# Residue replacements in a minibinder against a 2Fe-2S ferredoxin-type protein

The target was a 2Fe-2S ferredoxin-type domain-containing protein from unclassified Bdellovibrionales.

Target sequence: MPDKLHKIKILPLNKEIWIDEITDVREALLKEGIKLKSICGGYSQCGMCKVKIIEGKEFISEIKFLEKGLLGNVFHITKERLSCQLYIKGDITIEIPNN

Starting minibinder sequence: QSEAYWFRRAAEALRSDSPAERRRILEELAEETRGNPGLAEAARILAGASPAEQTRILRENVAHVGEEDVREAPPGERRDFRDGLDELRRVANN

Here is the predicted structure of the unmutated complex.
């Protein structure tokens, strides 16, 4: 039974979805039929699931060593996270990058 | 170009008192690292930011780079990575 639901506002779509704290953001996007094909032209395993954190960075899960290695040591500048590694504890706003 | 190089060039930009020179260095860095989209994007973001924001953003970023990241640098590049990181920290925190 989910204890809390949090809102994700998705730009540029201006769509809002609701997610619990144990579902990663990629899974939540896929459940809502949001395609990630336009996100990345790269070939890394998680490059297709990159999102930018626009608001709510205090509510996102801590970036772990492997994810940091895939994004590079500049991820705090680009504000990118791999949505498959991203969990939230409060409302956030993300942007799906357009290639 | 490596992350070590990126850090050194970012430090060089922050050492400049000229906003125009900072922008020039950061724009060059974006071009120099175009083969690594993350590095290039980070440099472009900084080039478009104010000098105060450049410093603040870089300070926050280096606070999240630690010894485990140094250990994961390619063999033979750990010293350069640590030196570049330390230089950027010094400049960004001053």
């Amino acid at each position: 039974m989910p204890d809390k639901l949090h809102k994700i506002k998705i730009l540029p779509l201006n769509k809002e979805i609701w997610i619990d704290e144990i579902t990663d953001v990629r899974e939540a996007l896929l459940k809502e039929g949001i395609k990630l094909k336009s996100i990345c032209g790269g070939y890394s395993q998680c490059g297709m699931c990159k999102v930018k954190i626009i608001e709510g960075k205090e509510f996102i899960s801590e970036i772990k060593f492997l994810e940091k290695g895939l994004l590079g040591n500049v991820f705090h500048i680009t504000k990118e996270r791999l949505s498959c590694q991203l969990y939230i504890k409060g409302d956030i706003t993300i942007e799906i990058p357009n290639n | 170009q490596s992350e070590a190089y990126w850090f050194r060039r970012a430090a060089e930009a922050l050492r400049s008192d000229s906003p125009a020179e900072r922008r020039r260095i950061l724009e060059e860095l974006a071009e120099e690292t175009r083969g690594n989209p993350g590095l290039a994007e980070a440099a472009r973001i900084l080039a478009g930011a104010s000098p105060a924001e450049q410093t603040r953003i870089l300070r926050e970023n280096v606070a999240h780079v630690g010894e485990e990241d140094v250990r994961e640098a390619p063999p033979g590049e750990r010293r350069d990575f640590r030196d570049g990181l330390d230089e950027l920290r010094r400049v960004a925190n001053n």

All structures and outcomes described here came from computational prediction, and none was measured.

1. The first candidate carried E3Q in helix 1, where Glu3 had packed against target Asn73 and hydrogen-bonded to its side chain and backbone. Predicted binding was improved, and the replacement was carried forward. Gln3 kept a hydrogen bond to target Asn73 while resting on target Gly72 and bonding to its backbone. A neutral amide, able both to donate and to accept hydrogen bonds, may have suited this loop better than a carboxylate.

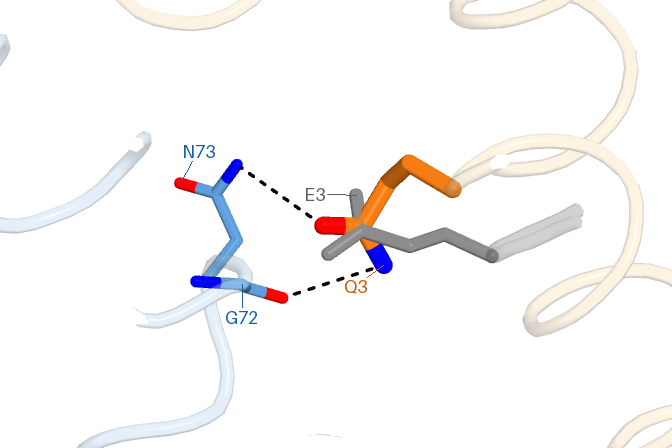
E3Q beside target Gly72 and Asn73, with the old side chain in gray, the new one in orange and target residues in blue. Only one of the repeated predictions is pictured each time, with dashes for its possible hydrogen bonds; the text counts only contacts that most of the models share.

2. L58Y+E60L altered helix 4, where Leu58 had grazed target Ile77 and Glu60 had lightly touched target Lys57 and His76. The pair came out behind in the prediction and was dropped. Leu60 lay against target His76, Tyr58 found no lasting contact, and the bond from binder Gln3 to the target backbone moved from Gly72 to Gly69. That exchange may have been unfavorable, but neither replacement could be singled out.

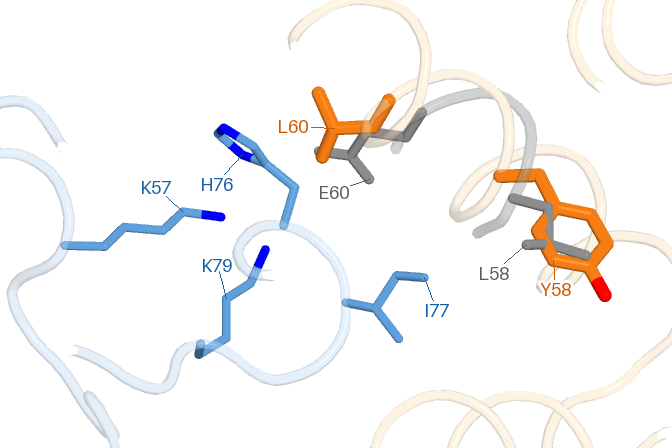
L58Y+E60L with target Lys57, His76, Ile77 and Lys79.

3. G38T+E68F replaced Gly38 of helix 3, which had skimmed target Lys50, Leu71 and nearby residues, and Glu68 of helix 5, which had rested on target Phe65. The modelled interaction got weaker. Thr38 hydrogen-bonded to target Lys50 and packed against target Leu71, while Phe68 stayed on target Phe65. These contacts perhaps failed to offset the loss of the bond between binder Gln3 and the target Gly72 backbone.

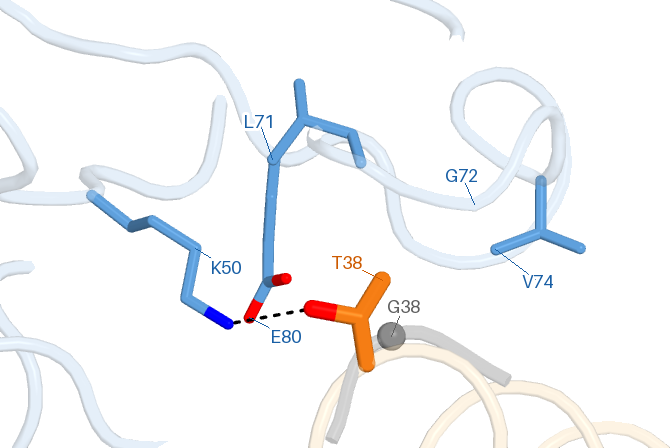
G38T among target Lys50, Leu71, Gly72, Val74 and Glu80.

4. A52R changed a helix 4 alanine that had no persistent contact with the target. Predicted binding was essentially unchanged, and E3Q remained the best design so far. Arg52 found no steady partner either, which probably explained why its added size and charge mattered little.

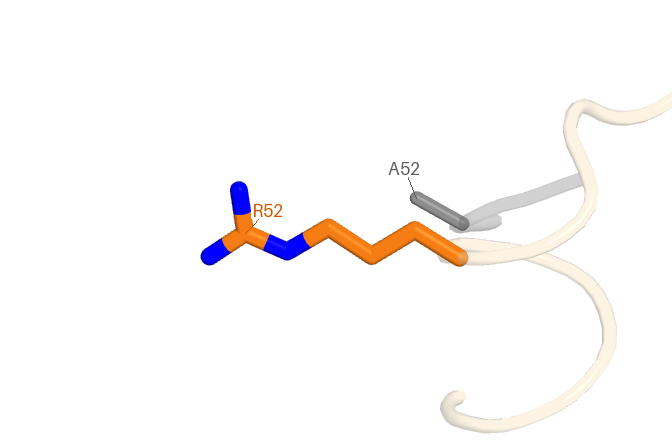
A52R, with no target residue near enough to be drawn.

5. I45F enlarged Ile45 of helix 3, which had sat against target Ile77 and Thr78. The calculation strongly disfavored it. The binder could no longer be placed reliably on the target, so no new contacts could be read. A rigid aromatic ring may have been too bulky for the space that isoleucine filled.

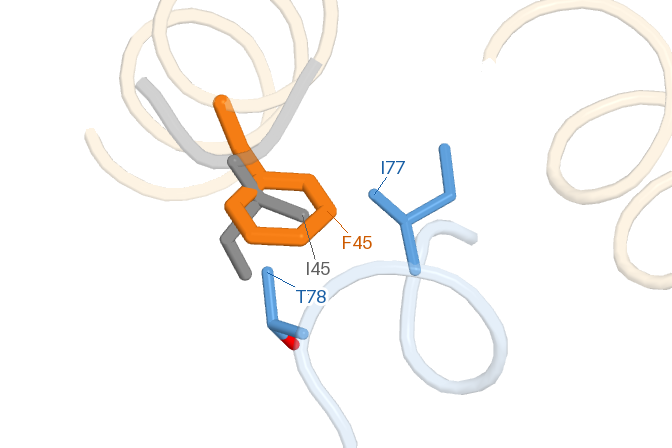
I45F with target Ile77 and Thr78.

6. W6R+I57T exchanged two hydrophobic residues, Trp6 on target Val74 and Ile57 on target Ile77. This candidate came out far behind in the prediction. The binder shifted, with Arg6 against target Leu70 and Thr57 still on target Ile77. Binder Glu41 lost its salt bridge to target Lys52, and Gln3 and Leu39 lost contacts with target Gly72. Reduced hydrophobic packing was a plausible cause, though the replacements were not tested separately.

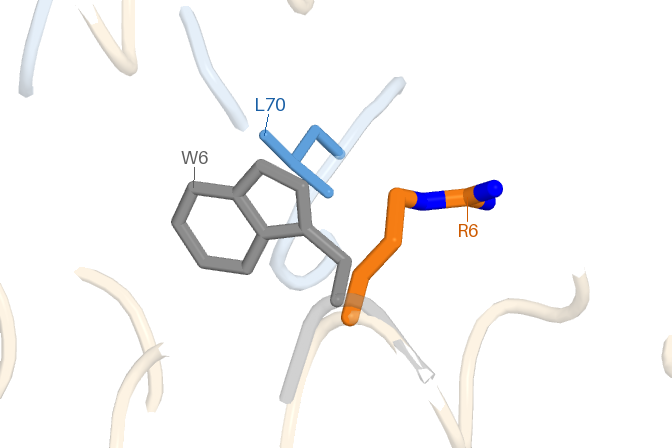
W6R near target Leu70, with the old binder superimposed on the new pose.

7. In L58K+F81N, both original residues had been marginal to the interface, Leu58 brushing target Ile77 and Phe81 of helix 6 brushing target Asn73. Predicted binding was greatly reduced, and no dependable arrangement of the complex emerged. Such faint contacts did not explain the result; one or both hydrophobic side chains may have supported the binder's own fold.

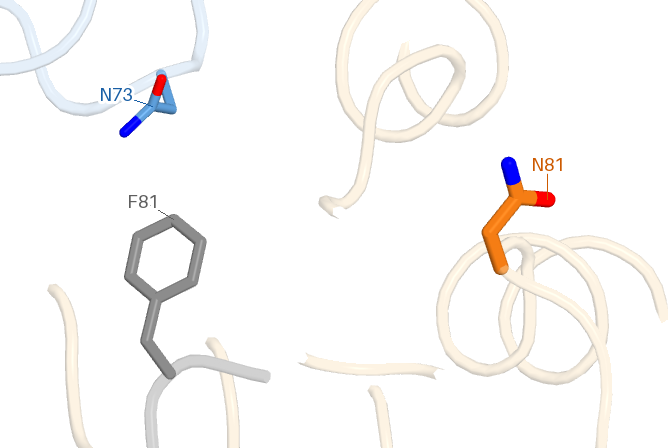
F81N near target Asn73, with the variant superimposed on the earlier design's pose.

8. Q3M+H64S replaced Gln3, hydrogen-bonded to target Gly72 and Asn73, and His64, which had packed against target His76 and bonded through its own backbone to target Lys68. The modelled interaction became much weaker, leaving the binder's position uncertain. Methionine lacks the amide's hydrogen-bonding groups and serine lacks the histidine ring, so either loss could have been responsible.

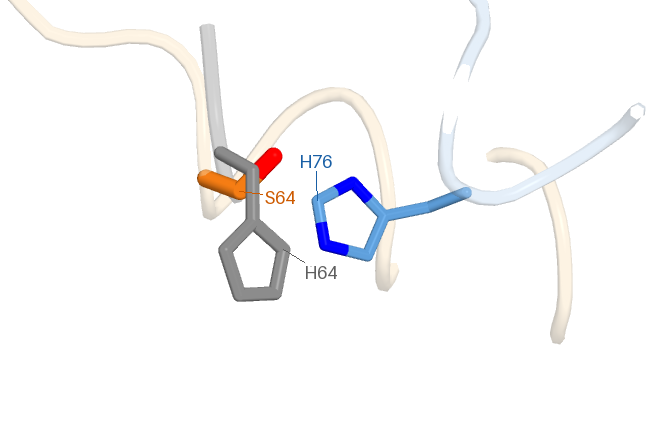
H64S near target His76, with the variant overlaid on the earlier design's pose.

9. V65W+A73V changed two binder loop residues: Val65 had just reached target Lys68 and Asn73, and Ala73 had made no steady contact. The calculation favored the pair, and E3Q+V65W+A73V became the best design so far. Trp65 packed against target Phe65, Lys68 and Asn73, and binder Val73 also met target Phe65. The binder shifted, bringing its Ala42 and Asn61 to target Gly72 and its Glu60 to target His76, at the cost of contacts made by Gln3, Trp6 and Leu39. Fuller burial of the target's phenyl ring was a likely reason for the gain, and both replacements could have contributed.

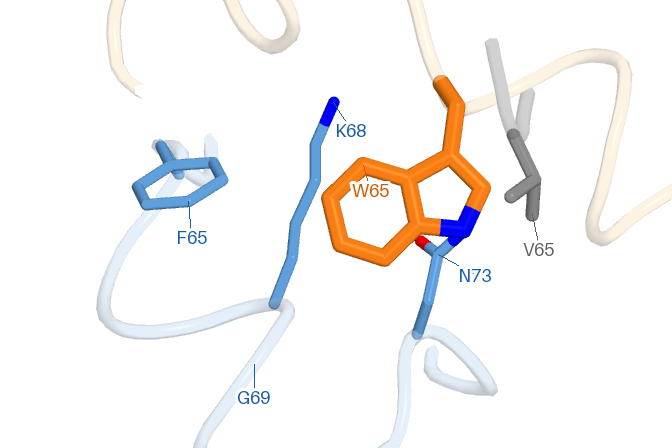
V65W with target Phe65, Lys68, Gly69 and Asn73.

10. L39Q+D83R replaced Leu39 of helix 3, now only grazing target Gly72, and Asp83 of helix 6, which had no stable target contact. Predicted binding fell sharply. Gln39 brushed target Gly72 and Asn73, and Arg83 found no partner on the target. Binder Gln3, Trp6 and Ala42 gained contacts with target Asn73, while Asn61 lost hydrogen bonds to target Gly72 and Asn73. This mixture of gains and losses offered no clear explanation.

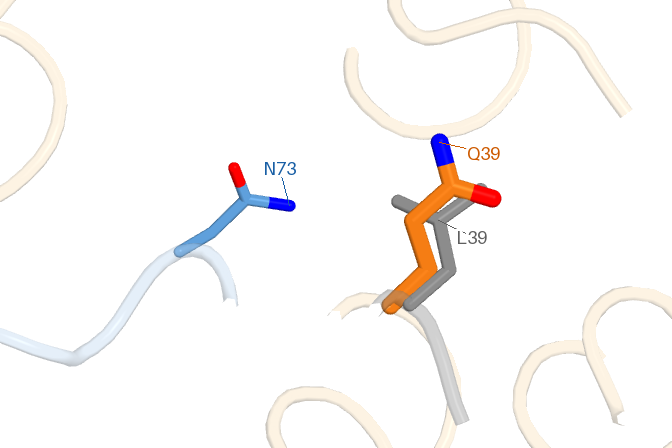
L39Q beside target Asn73.

11. L39Q+R79E again replaced the leucine near target Gly72, this time together with Arg79, another helix 6 residue without a steady target contact. The pair finished far behind in the prediction. Gln39 only skimmed target Gly72, Glu79 did not engage the target, and the contacts around target Asn73 rearranged much as in candidate 10. The resemblance suggested a role for the shared L39Q without isolating it.

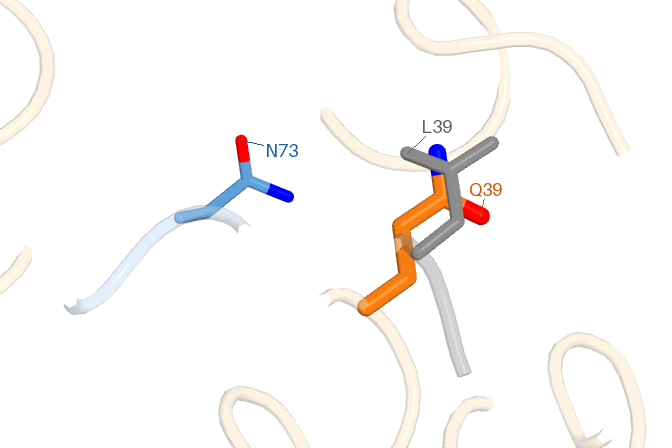
The L39Q replacement of L39Q+R79E, with target Asn73.

12. D69N removed the charge from Asp69 of helix 5, which had formed a salt bridge with target Lys68 and packed against that lysine and target Phe65. The modelled interaction got far weaker, and the complex could not be modelled with confidence. Because asparagine is nearly the same size as aspartate, the missing charge was the probable cause.

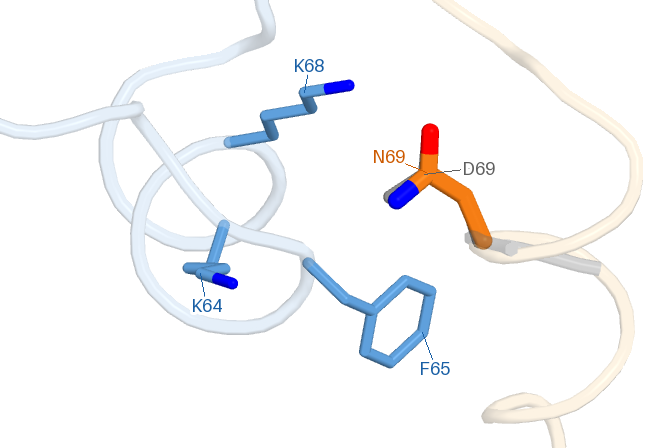
D69N with target Lys64, Phe65 and Lys68, the variant overlaid on the earlier design's pose.

13. I57A+E60M altered helix 4, where Ile57 had lain against target Ile77 and Glu60 against target His76. The calculation heavily disfavored the combination and gave no trustworthy placement of the binder. With no contacts to inspect, the loss could not be assigned to the smaller side chain, the removed charge or the two together.

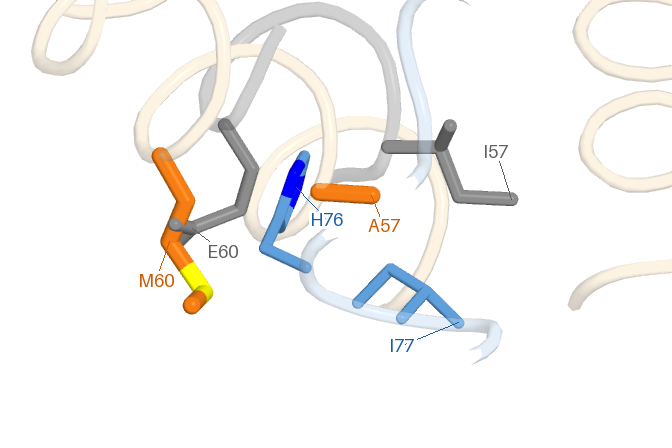
I57A+E60M with target His76 and Ile77.

14. D69E lengthened the aspartate that had touched target Phe65 and paired with target Lys68. Predicted binding was much reduced. Glu69 made only glancing contact with the lysine, and the binder moved, losing contacts with target Gly72 and His76. Negative charge alone was apparently insufficient, and the salt bridge seemed to depend on aspartate's shorter reach as well.

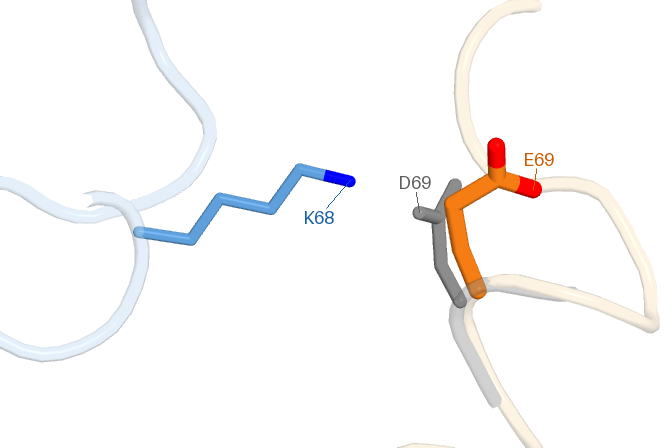
D69E near target Lys68, with the old binder overlaid on the new pose.

15. I57G removed the side chain that had packed against target Ile77. The candidate came out about level in the prediction, and Ile57 was retained. The Gly57 backbone hydrogen-bonded to target His76, while binder Asn61 lost its bond to the target Gly72 backbone. The isoleucine side chain thus appeared dispensable in this design, which made lost packing alone an unlikely explanation for candidate 13.

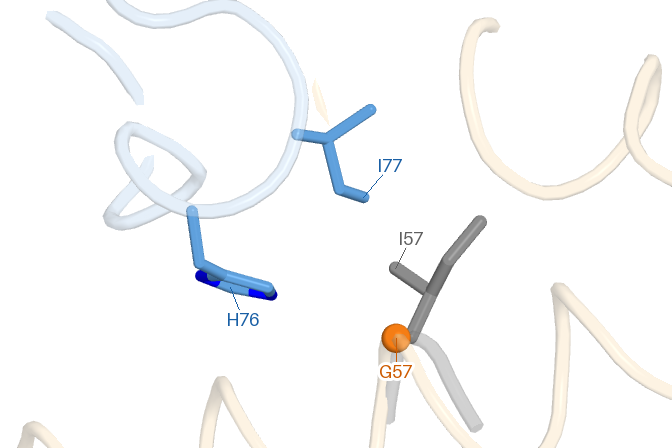
I57G with target His76 and Ile77.

16. I57V+D69M trimmed the isoleucine on target Ile77 and replaced the aspartate lying against target Phe65 and Lys68. The modelled interaction weakened greatly, and no reliable binding geometry was found. Methionine cannot form a salt bridge, and the earlier single replacements made D69M the likelier cause, although it was not tested alone.

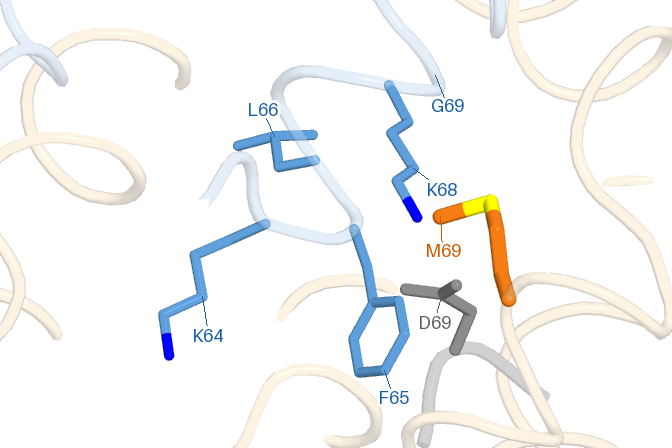
D69M among target Lys64, Phe65, Leu66, Lys68 and Gly69.

17. L39Q was next made by itself, replacing the leucine in faint contact with target Gly72. The calculation strongly disfavored it. Gln39 scarcely reached target Asn73, and the surrounding contacts changed as in candidate 10. L39Q was therefore enough to produce a large predicted loss in this background, possibly because a polar amide had replaced a hydrophobic group without gaining hydrogen bonds to the target.

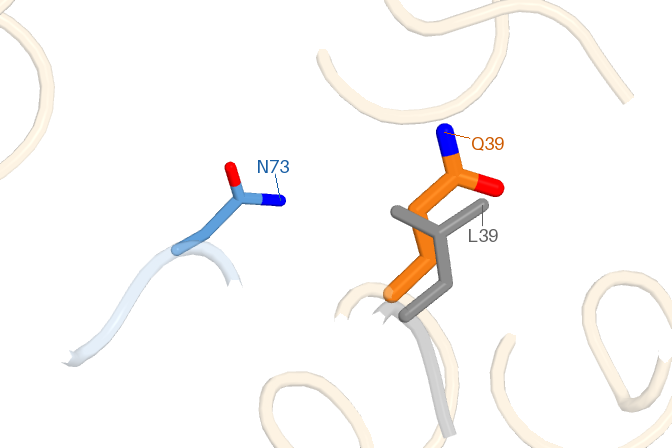
The single replacement L39Q with target Asn73.

18. D69W+V73I enlarged two binder residues that had packed against target Phe65, with Asp69 also forming the salt bridge to target Lys68. Predicted binding dropped steeply, and the binder's placement became unreliable. Loss of the aspartate fitted the other results at position 69, though crowding by either larger side chain could have contributed.

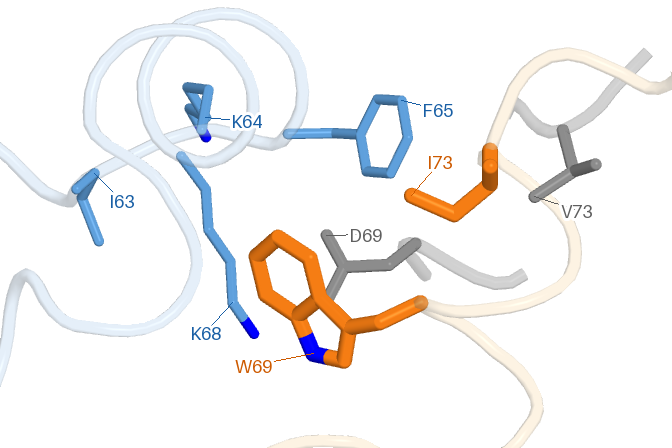
D69W+V73I with target Ile63, Lys64, Phe65 and Lys68.

19. T33Y+L39Q replaced Thr33 of helix 2, which had no lasting target contact, and Leu39, which had grazed target Gly72. The pair came out ahead in the prediction and was kept. Gln39 now packed against target Gly72 and hydrogen-bonded to both the backbone and side chain of target Asn73. Binder Asn61 lost the same bonds as in candidate 17, so their loss alone could not explain that earlier result. The two candidates differed only by Tyr33, which made no steady target contact and may have acted within the binder to position Gln39. T33Y was never tested with Leu39 in place.

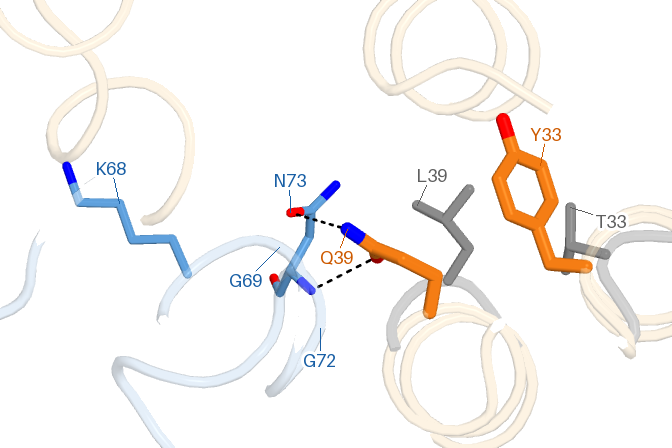
T33Y+L39Q with target Lys68, Gly69, Gly72 and Asn73.

The best design overall was candidate 19, carrying E3Q+T33Y+L39Q+V65W+A73V. Its predicted binding was greatly improved over that of the starting design, and its interface was modelled with confidence.

Final sequence: QSQAYWFRRAAEALRSDSPAERRRILEELAEEYRGNPGQAEAARILAGASPAEQTRILRENVAHWGEEDVREVPPGERRDFRDGLDELRRVANN

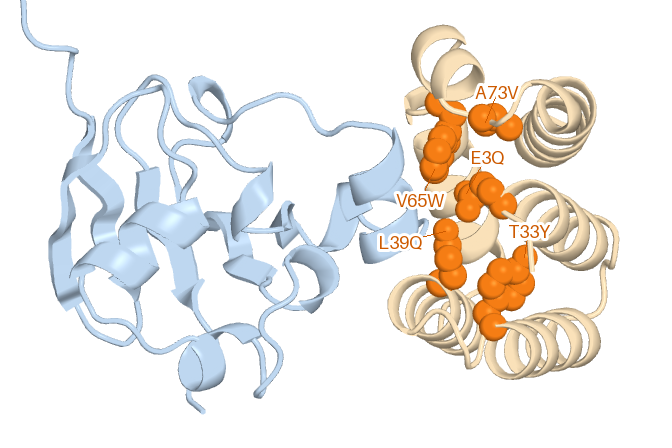
The whole final complex, with the target in pale blue, the binder in pale orange and side chains that differ from the start as orange spheres.

Taken together, the predictions favored neutral amides facing the target loop at Gly72 and Asn73. Binder Gln3, Gln39 and Asn61 supplied the hydrogen bonds, while Trp6, Ala42 and Ile45 packed along target Gly72 to Val74. Around target Phe65 they favored hydrophobic cover, provided by binder Trp65, Val73 and Phe81, together with a short acidic side chain, Asp69, to pair with target Lys68. Binder Ile57, Asn61 and His64 completed the interface along target Phe75 to Ile77, although position 57 also tolerated glycine.

Changing the charge or length of binder Asp69, or placing phenylalanine at position 45, was expected to hurt severely. The calculation also disfavored every candidate that replaced binder Trp6, Leu58, Glu60, His64 or Phe81, though that evidence came only from paired replacements. Glutamine at position 39 was expected to help only alongside Tyr33, where it hydrogen-bonded to target Asn73; in every other setting tried, the predictions favored the design that kept leucine.